# A helical minibinder against a clostridial 4Fe-4S binding protein

## The starting design

The starting design was a 94-residue minibinder facing a 4Fe-4S binding protein from Clostridia.

Target sequence: MTCHFKILLNEKWCKDCGICAAYCPKTVLVINEMKKLIVAGEEKCIGCGLCEFRCPDMAITVEKREVK

Starting binder sequence: PSKDELKEIAVEGVKFMADVMTDTLKRNGNDVDSEKVKKAIDAMKKFPDDVENGKIDVEDGIDELADIVEETDVEQMKHLARVLRKFGDLIKNS

Structure prediction before any mutation:
Amino acid sequence: MTCHFKILLNEKWCKDCGICAAYCPKTVLVINEMKKLIVAGEEKCIGCGLCEFRCPDMAITVEKREVK
Amino acid sequence: PSKDELKEIAVEGVKFMADVMTDTLKRNGNDVDSEKVKKAIDAMKKFPDDVENGKIDVEDGIDELADIVEETDVEQMKHLARVLRKFGDLIKNS
């Protein structure tokens, strides 16, 4: 059974502060050259949830997805 | 992440969220003086201490906290409840 994670970003709440990117151990979340938060490496996510617990605006959801 | 790492992430995460939650709610136009919101913020502040003092397991405490924050019916609190329950499940299954 293979699992991977999906990162859902609530753009309404997200302020592009970059805190989640700073805490991501796999560099899944990054701030691009336009100073916008993007999901750049979703396949590398390990589901640790640091980004969810470090977003002061509650803008990030990490969902576990199973691959059949 | 290991079970111990997940527990540590949850405790430190709740500490962080307790520190920022009042400002987050105010920024979104919520009444931070309601009884349910005050109860939820107090519970978030107590959870790390209760874990450190051995009063409650992370797994049980996180589920109780999730119920309390969800009862506020505030969108940001309900989001936190979902995060908390997810971590409770991850810890139980690790």
């Amino acid at each position: 059974m293979t699992c991977h994670f999906k990162i859902l970003l609530n753009e309404k709440w997200c302020k592009d502060c970059g805190i989640c990117a700073a805490y991501c151990p796999k560099t899944v979340l990054v701030i691009n050259e336009m100073k916008k938060l993007i999901v750049a490496g979703e396949e590398k996510c390990i589901g640790c949830g640091l980004c969810e617990f470090r977003c002061p605006d509650m803008a990030i959801t990490v969902e576990k997805r199973e691959v059949k | 992440p290991s079970k111990d790492e997940l527990k540590e992430i949850a405790v430190e995460g709740v500490k962080f969220m307790a520190d920022v939650m009042t400002d987050t709610l105010k920024r979104n136009g919520n009444d931070v003086d309601s009884e349910k919101v005050k109860k939820a913020i107090d519970a978030m502040k107590k959870f790390p201490d209760d874990v450190e003092n051995g009063k409650i397991d992370v797994e049980d405490g996180i589920d109780e906290l999730a119920d309390i924050v969800e009862e506020t019916d505030v969108e940001q609190m309900k989001h936190l409840a979902r995060v908390l329950r997810k971590f409770g499940d991850l810890i139980k299954n690790s």

Every structure and outcome here came from comparing computed models, and none was measured.

The binder lay against the target mainly through helices 1 and 4, which met around the target's Phe53 and Met58. Helix 1 also ran past target Arg54, Pro56 and Asp57, while helix 4 reached target Trp13, Glu52 and the strand from Ile60 to Val62. Each variant added binder mutations to the running best and was compared with it.

## Around the target's Phe53 and Pro56

Variant 1 changed alanine 10 to leucine and glutamate 12 to aspartate. Ala10 had rested on target Phe53, and Glu12 had grazed target Arg54. Predicted binding was essentially unchanged, and the starting design stayed. Both new side chains kept the same partners, so the extra bulk at 10 apparently added little.

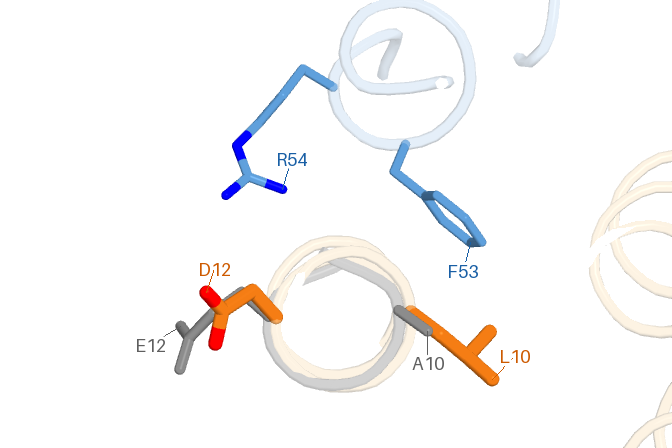
Alanine 10 to leucine and glutamate 12 to aspartate near Phe53 and Arg54, with old side chains gray, new ones orange and target residues blue. Throughout, dashed lines are the polar contacts of just the one model drawn; only those that persist from model to model count as bonds in the text.

Variant 2 changed arginine 27 to serine and valine 83 to tyrosine. Arg27 had formed a salt bridge with target Asp57 and a hydrogen bond to the Pro56 backbone; Val83 had lain against target Glu52 and Phe53. The variant ranked far lower, with no reliable placement on the target. Losing the charge pair or burying a hydroxyl could each have been responsible.

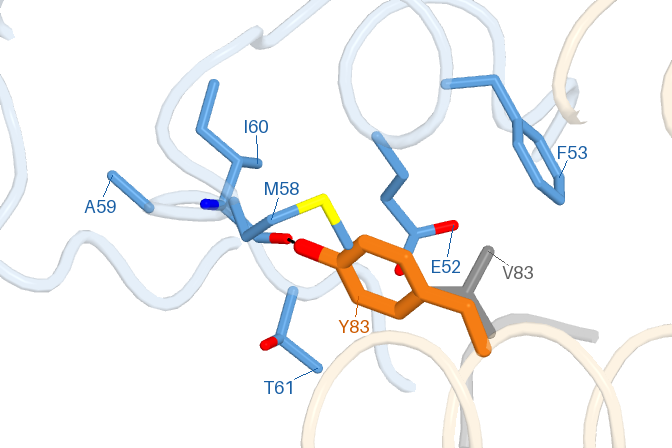
Valine 83 to tyrosine near target Glu52, Phe53 and Met58.

Variant 3 changed threonine 24 to glycine and leucine 80 to phenylalanine. Thr24 had hydrogen-bonded to the backbone of target Pro56, and Leu80 had only brushed target Phe53. This pair was predicted to bind more tightly and became the running best. Phe80 met both Phe53 and Met58 of the target, while Gly24 gave up the hydrogen bond. Binder Leu25 now reached Met58, and binder Asn28 bonded to target Lys15. The ring may have filled a hydrophobic gap while glycine let helix 1 settle closer.

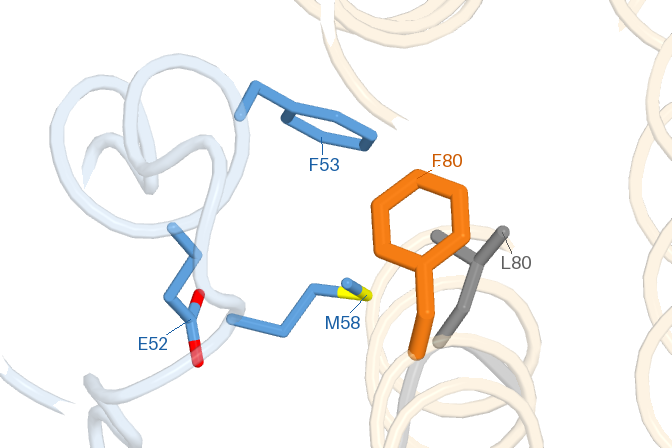
Leucine 80 to phenylalanine beside target Glu52, Phe53 and Met58.

Variant 4 changed alanine 10 to leucine and leucine 90 to tyrosine. The old residues had been in marginal contact with target Phe53 and Gly47, respectively. The prediction came out about level, and neither mutation was kept. Leu10 leaned on Phe53 but binder Ile9 lost it, suggesting one contact had been traded for another. Tyr90 only skimmed target Val62 and Lys64.

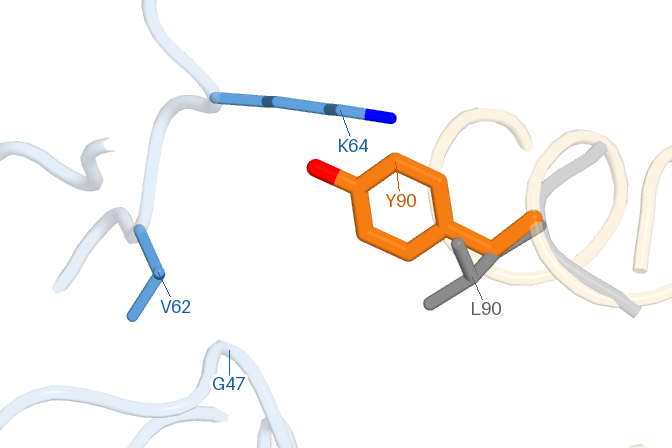
Leucine 90 to tyrosine near target Gly47, Val62 and Lys64.

## The target helix at Glu52 to Arg54

Variant 5 changed phenylalanine 16 to methionine and leucine 90 to valine. Phe16 had covered target Ile19 and Arg54, whereas Leu90 had hardly reached target Gly47. The predicted effect was negative, and the pair was dropped. Met16 held only Arg54, and Val90 had no lasting contact. A flexible chain may have suited the arginine less well than a flat ring.

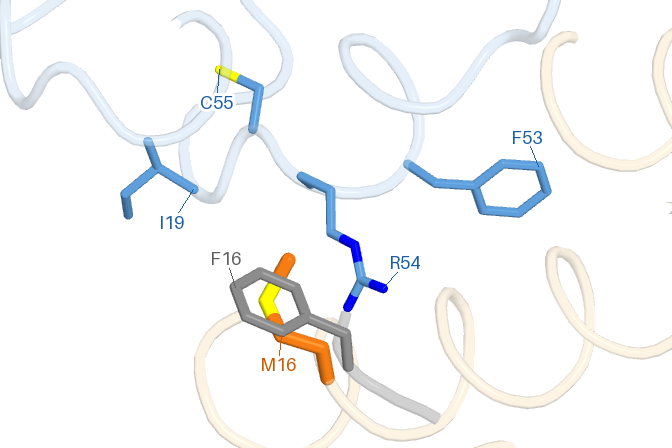
Phenylalanine 16 to methionine beside target Ile19 and Arg54.

Variant 6 changed phenylalanine 16 to tyrosine and valine 83 to phenylalanine. Phe16 had touched target Ile19 and Arg54, and Val83 by now touched only target Glu52. The variant came out ahead in the prediction and took over as the running best. Tyr16 stayed on Arg54, while Phe83 spanned Glu52 and Phe53. Added aromatic packing on Phe53 was a plausible cause, though the tyrosine may have contributed.

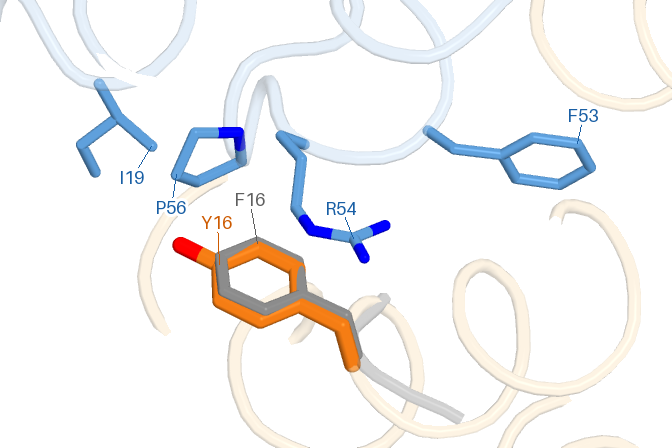
Phenylalanine 16 to tyrosine near target Ile19, Arg54 and Pro56.

Variant 7 changed phenylalanine 80 to tyrosine and phenylalanine 87 to lysine. Both rings had sat on target Phe53, and Phe80 also on Met58. The pair ranked far lower and yielded no dependable complex. A hydroxyl and a charge probably fitted this hydrophobic patch poorly.

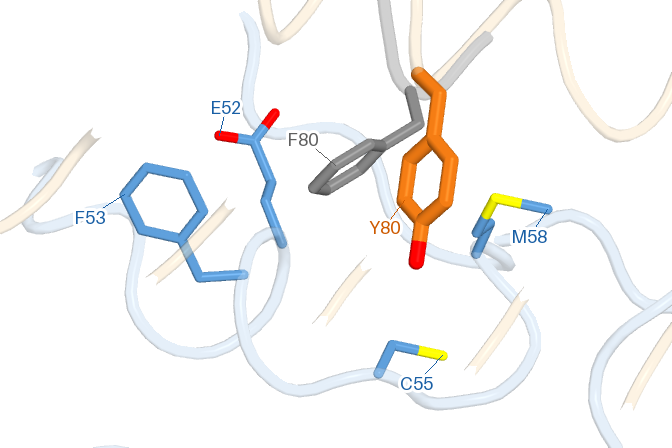
Phenylalanine 80 to tyrosine near target Phe53 and Met58.

Variant 8 changed methionine 21 to arginine and phenylalanine 83 to tryptophan. Met21 had contacted target Met58, and Phe83 target Glu52 and Phe53. Binding was predicted to be much weaker, and the binder's position was again uncertain. A charge beside Met58 or an oversized ring at 83 might have disrupted the fit.

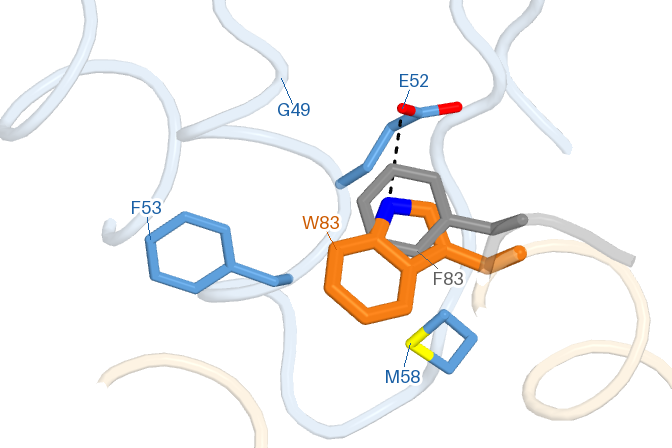
Phenylalanine 83 to tryptophan near target Gly49, Glu52 and Phe53.

Variant 9 changed tyrosine 16 to phenylalanine and methionine 17 to histidine. Tyr16 had lain on target Arg54, while Met17 had nestled among target Phe53, Arg54, Cys55 and Met58. The variant fell far behind in the prediction. Phe16 touched target Tyr23 and Arg54, but His17 made only a hydrogen bond to the Phe53 backbone. Since phenylalanine had served at 16 before, losing the methionine's packing seemed the likelier cause.

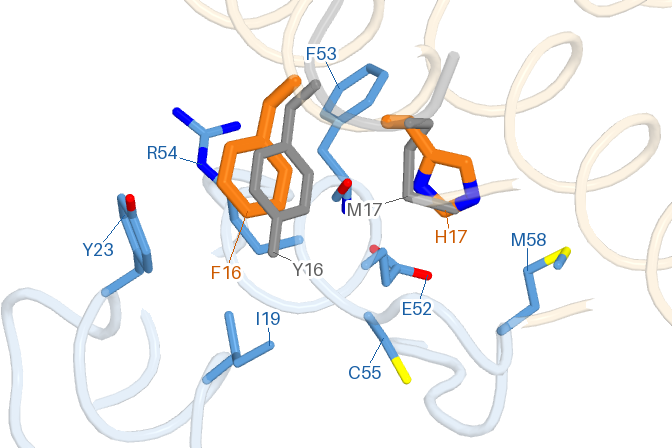
Methionine 17 to histidine and tyrosine 16 to phenylalanine around target Tyr23, Phe53, Arg54 and Met58.

## The target's flanks at Trp13, Pro56 and Val62

Variant 10 changed glycine 24 to alanine and glutamine 76 to leucine. Gly24 had just skirted target Pro56 and Asp57; Gln76 had touched target Trp13 and Met58 and bonded to the Asp57 backbone. The pair was predicted to diminish binding and was set aside. Ala24 pressed on Pro56, and Leu76 met Asp57 and Met58 but lost Trp13 and the hydrogen bond. Binder Met21 and Leu25 also left Met58, perhaps because the added methyl nudged helix 1 away.

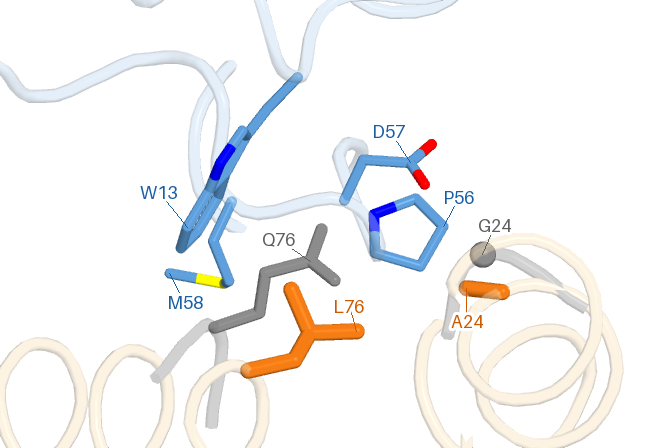
Glutamine 76 to leucine and glycine 24 to alanine near target Trp13, Pro56, Asp57 and Met58.

Variant 11 changed lysine 86 to methionine and leucine 90 to phenylalanine. Lys86 had formed a salt bridge with target Glu52 and a hydrogen bond to the Val62 backbone, while Leu90 had grazed target Gly47. The predicted effect was strongly negative. Met86 could make neither polar interaction, and Phe90's new contacts with target Phe5 and Lys64 apparently did not compensate.

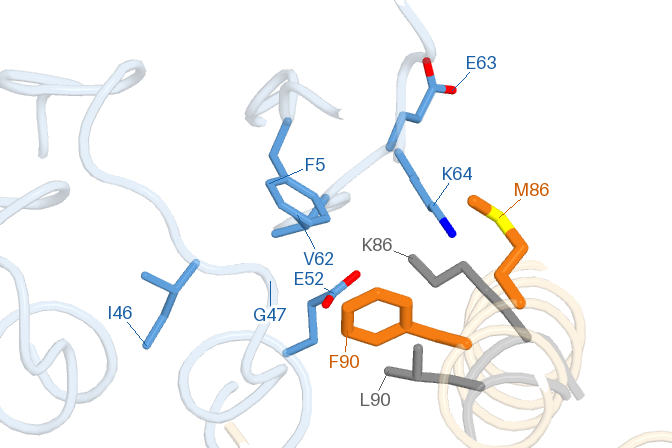
Lysine 86 to methionine and leucine 90 to phenylalanine near target Phe5, Glu52, Val62 and Lys64.

Variant 12 changed valine 20 to serine and phenylalanine 83 to valine. Val20 had rested on target Pro56, and Phe83 on target Glu52 and Phe53. It ranked far below the running best. Ser20 scarcely reached Pro56 and Val83 kept only Glu52, so both mutations probably removed useful hydrophobic contact.

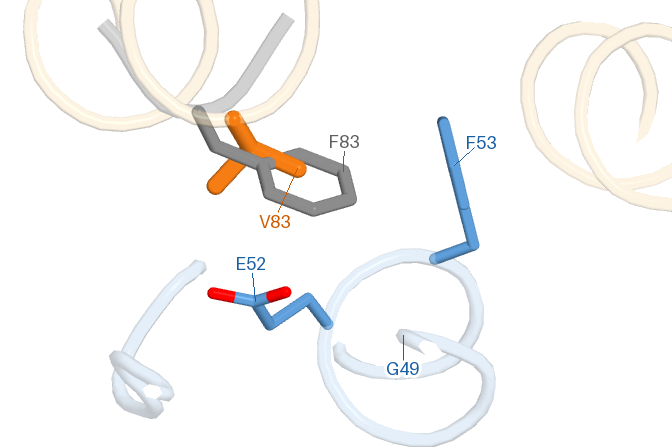
Phenylalanine 83 to valine beside target Gly49, Glu52 and Phe53.

Variant 13 changed alanine 10 to isoleucine and lysine 86 to proline. Ala10 had touched target Phe53, and Lys86 had linked target Glu52 and Val62. The variant was predicted to bind far more weakly. Ile10 only brushed Phe53, and Pro86 made no stable contact. Besides removing the salt bridge, proline may have distorted helix 4.

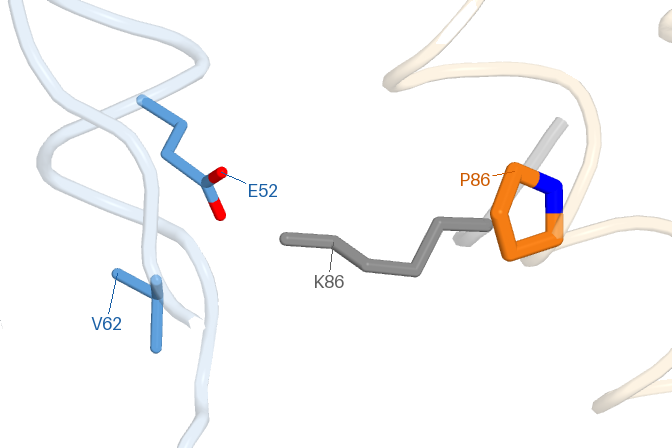
Lysine 86 to proline near target Glu52 and Val62.

## The target loops at Cys48 and Met58

Variant 14 changed threonine 22 to arginine and phenylalanine 87 to tryptophan. Thr22 had made no consistent target contact, and Phe87 had sat on target Phe53. The pair was predicted to boost binding, and both mutations entered the running best. Trp87 extended across target Cys48, Gly49 and Phe53, although binder Pro1, Ile9 and Leu84 lost contacts nearby. Arg22 stayed clear of the target, making the broader ring the more likely, though unproven, source of the gain.

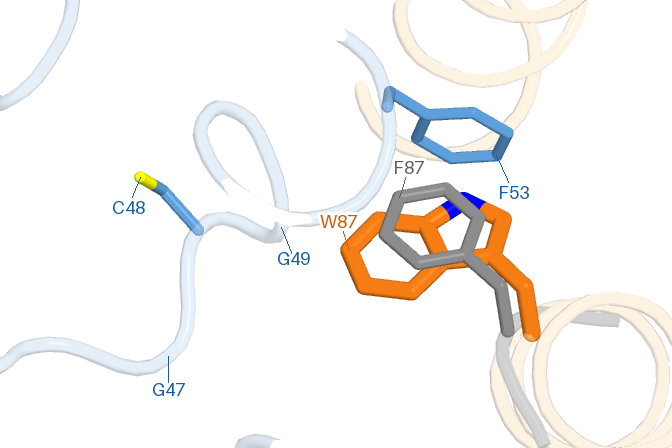
Phenylalanine 87 to tryptophan beside target Cys48, Gly49 and Phe53.

Variant 15 changed glycine 13 to threonine and tyrosine 16 to methionine. Binder Gly13 had sat lightly by target Phe53 and Arg54, and Tyr16 had covered Arg54. The variant ranked far lower, without a trustworthy binding orientation. Crowding at 13 or the missing ring at 16 could have been to blame.

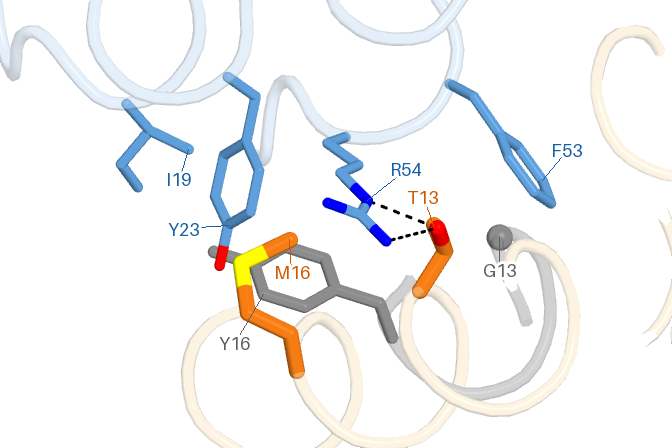
Tyrosine 16 to methionine and glycine 13 to threonine near target Ile19, Tyr23, Phe53 and Arg54.

Variant 16 changed phenylalanine 83 to histidine and tryptophan 87 to methionine. Phe83 had contacted target Glu52 and Phe53, and Trp87 target Cys48, Gly49 and Phe53. Predicted binding dropped sharply. His83 kept its partners and added hydrogen bonds to target Thr61 and the Ile60 backbone, while Met87 retained only Phe53. The new bonds seemingly could not replace the hydrophobic ring surface.

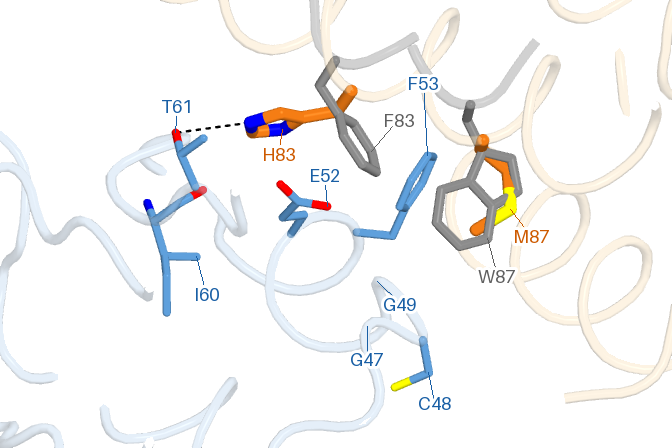
Phenylalanine 83 to histidine and tryptophan 87 to methionine near target Cys48, Glu52, Phe53 and Thr61.

Variant 17 changed tyrosine 16 to methionine and glycine 24 to serine. Tyr16 had lain along target Arg54, with Gly24 just meeting target Pro56 and Asp57. This pair came out far behind in the prediction. Met16 still touched Arg54, and Ser24 bonded to Asp57 and the Pro56 backbone. However, binder Met17 lost target Arg54 and Cys55, and binder Leu25 lost Met58, suggesting that helix 1 sat less snugly.

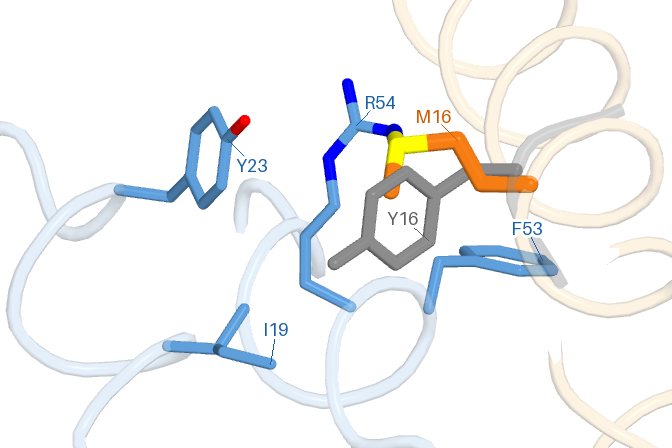
Tyrosine 16 to methionine near target Ile19, Tyr23 and Arg54.

Variant 18 changed glycine 24 to serine and phenylalanine 83 to asparagine. Gly24 had bordered target Pro56 and Asp57, and Phe83 had covered target Glu52 and Phe53. Much weaker binding was predicted. Ser24 bonded to the Pro56 backbone and Asn83 to target Thr61, but the ring's packing vanished and binder Met17 lost target Phe53, Arg54 and Cys55. Hydrogen bonds again appeared a poor exchange for packing.

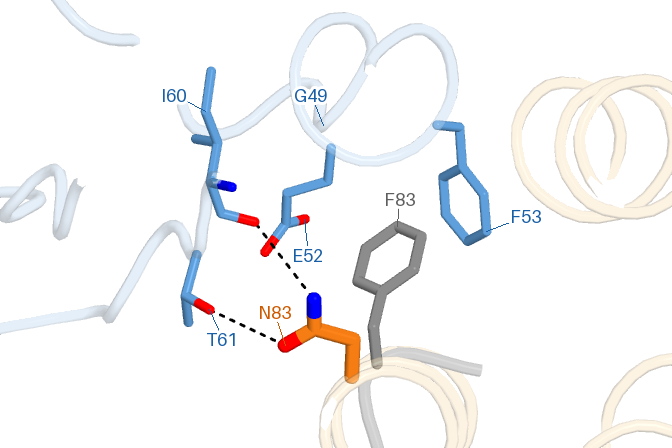
Phenylalanine 83 to asparagine near target Glu52, Phe53 and Thr61.

Variant 19 changed glycine 13 to threonine and histidine 79 to lysine. Binder Gly13 had grazed target Phe53 and Arg54. His79 had lain against target Trp13, Met58 and Thr61, bonding to Thr61 and the Met58 backbone. The variant ranked far lower. Lys79 preserved those bonds but packed only against Met58. Thr13 met Phe53 and bonded to Arg54, yet binder Ile9 and Met17 lost Phe53, possibly because the threonine acted as a wedge.

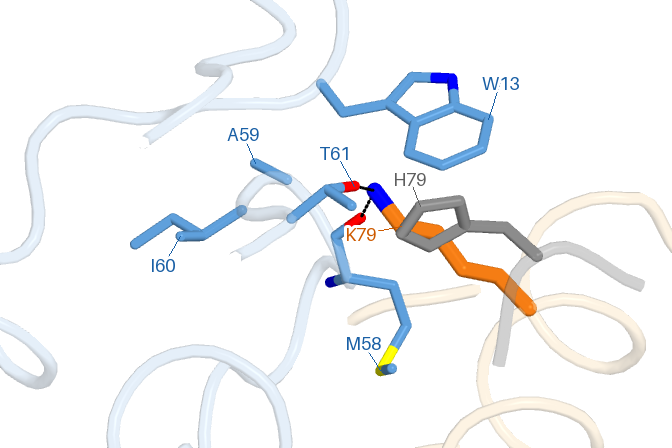
Histidine 79 to lysine near target Trp13, Met58 and Thr61.

## What the target wants from a binder

The overall best was variant 14, which ranked far above the start and had a confidently predicted interface. It carried Tyr16, Arg22, Gly24, Phe80, Phe83 and Trp87.

Final binder sequence: PSKDELKEIAVEGVKYMADVMRDGLKRNGNDVDSEKVKKAIDAMKKFPDDVENGKIDVEDGIDELADIVEETDVEQMKHFARFLRKWGDLIKNS

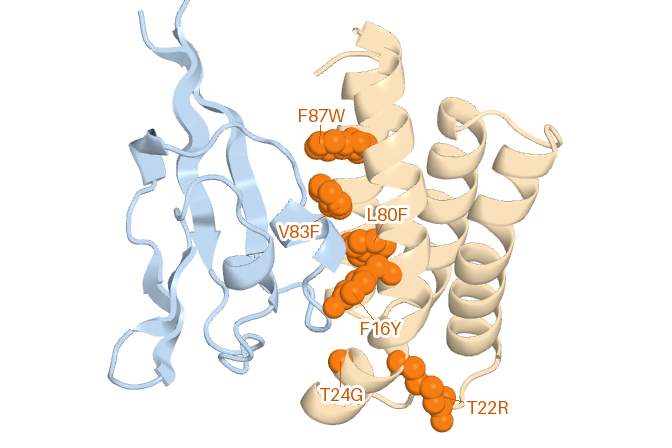
The whole final complex, with the target pale blue, the binder pale orange and side chains that differ from the start as orange spheres.

Because mutations came in pairs, preferences at single positions remained inferences. The predictions favored hydrophobic cover over the target's Phe53 and Met58, supplied by phenylalanine at binder positions 80 and 83 and methionine at 17 and 21. They also favored tryptophan at 87 over target Cys48 and Gly49, an aromatic ring at 16 against target Arg54, and valine at 20 on target Pro56. Glycine looked best at binder positions 13 and 24, where helix 1 passed close to the target.

Around that core, the favored designs kept binder Arg27 paired with target Asp57, binder Lys86 with target Glu52 and Val62, and binder Gln76 and His79 beside target Trp13 and Met58. Extra bulk at binder positions 10 and 90 brought no evident gain. The predictions argued against polar or charged replacements in the hydrophobic patch, proline within helix 4, and giving up close packing for additional hydrogen bonds.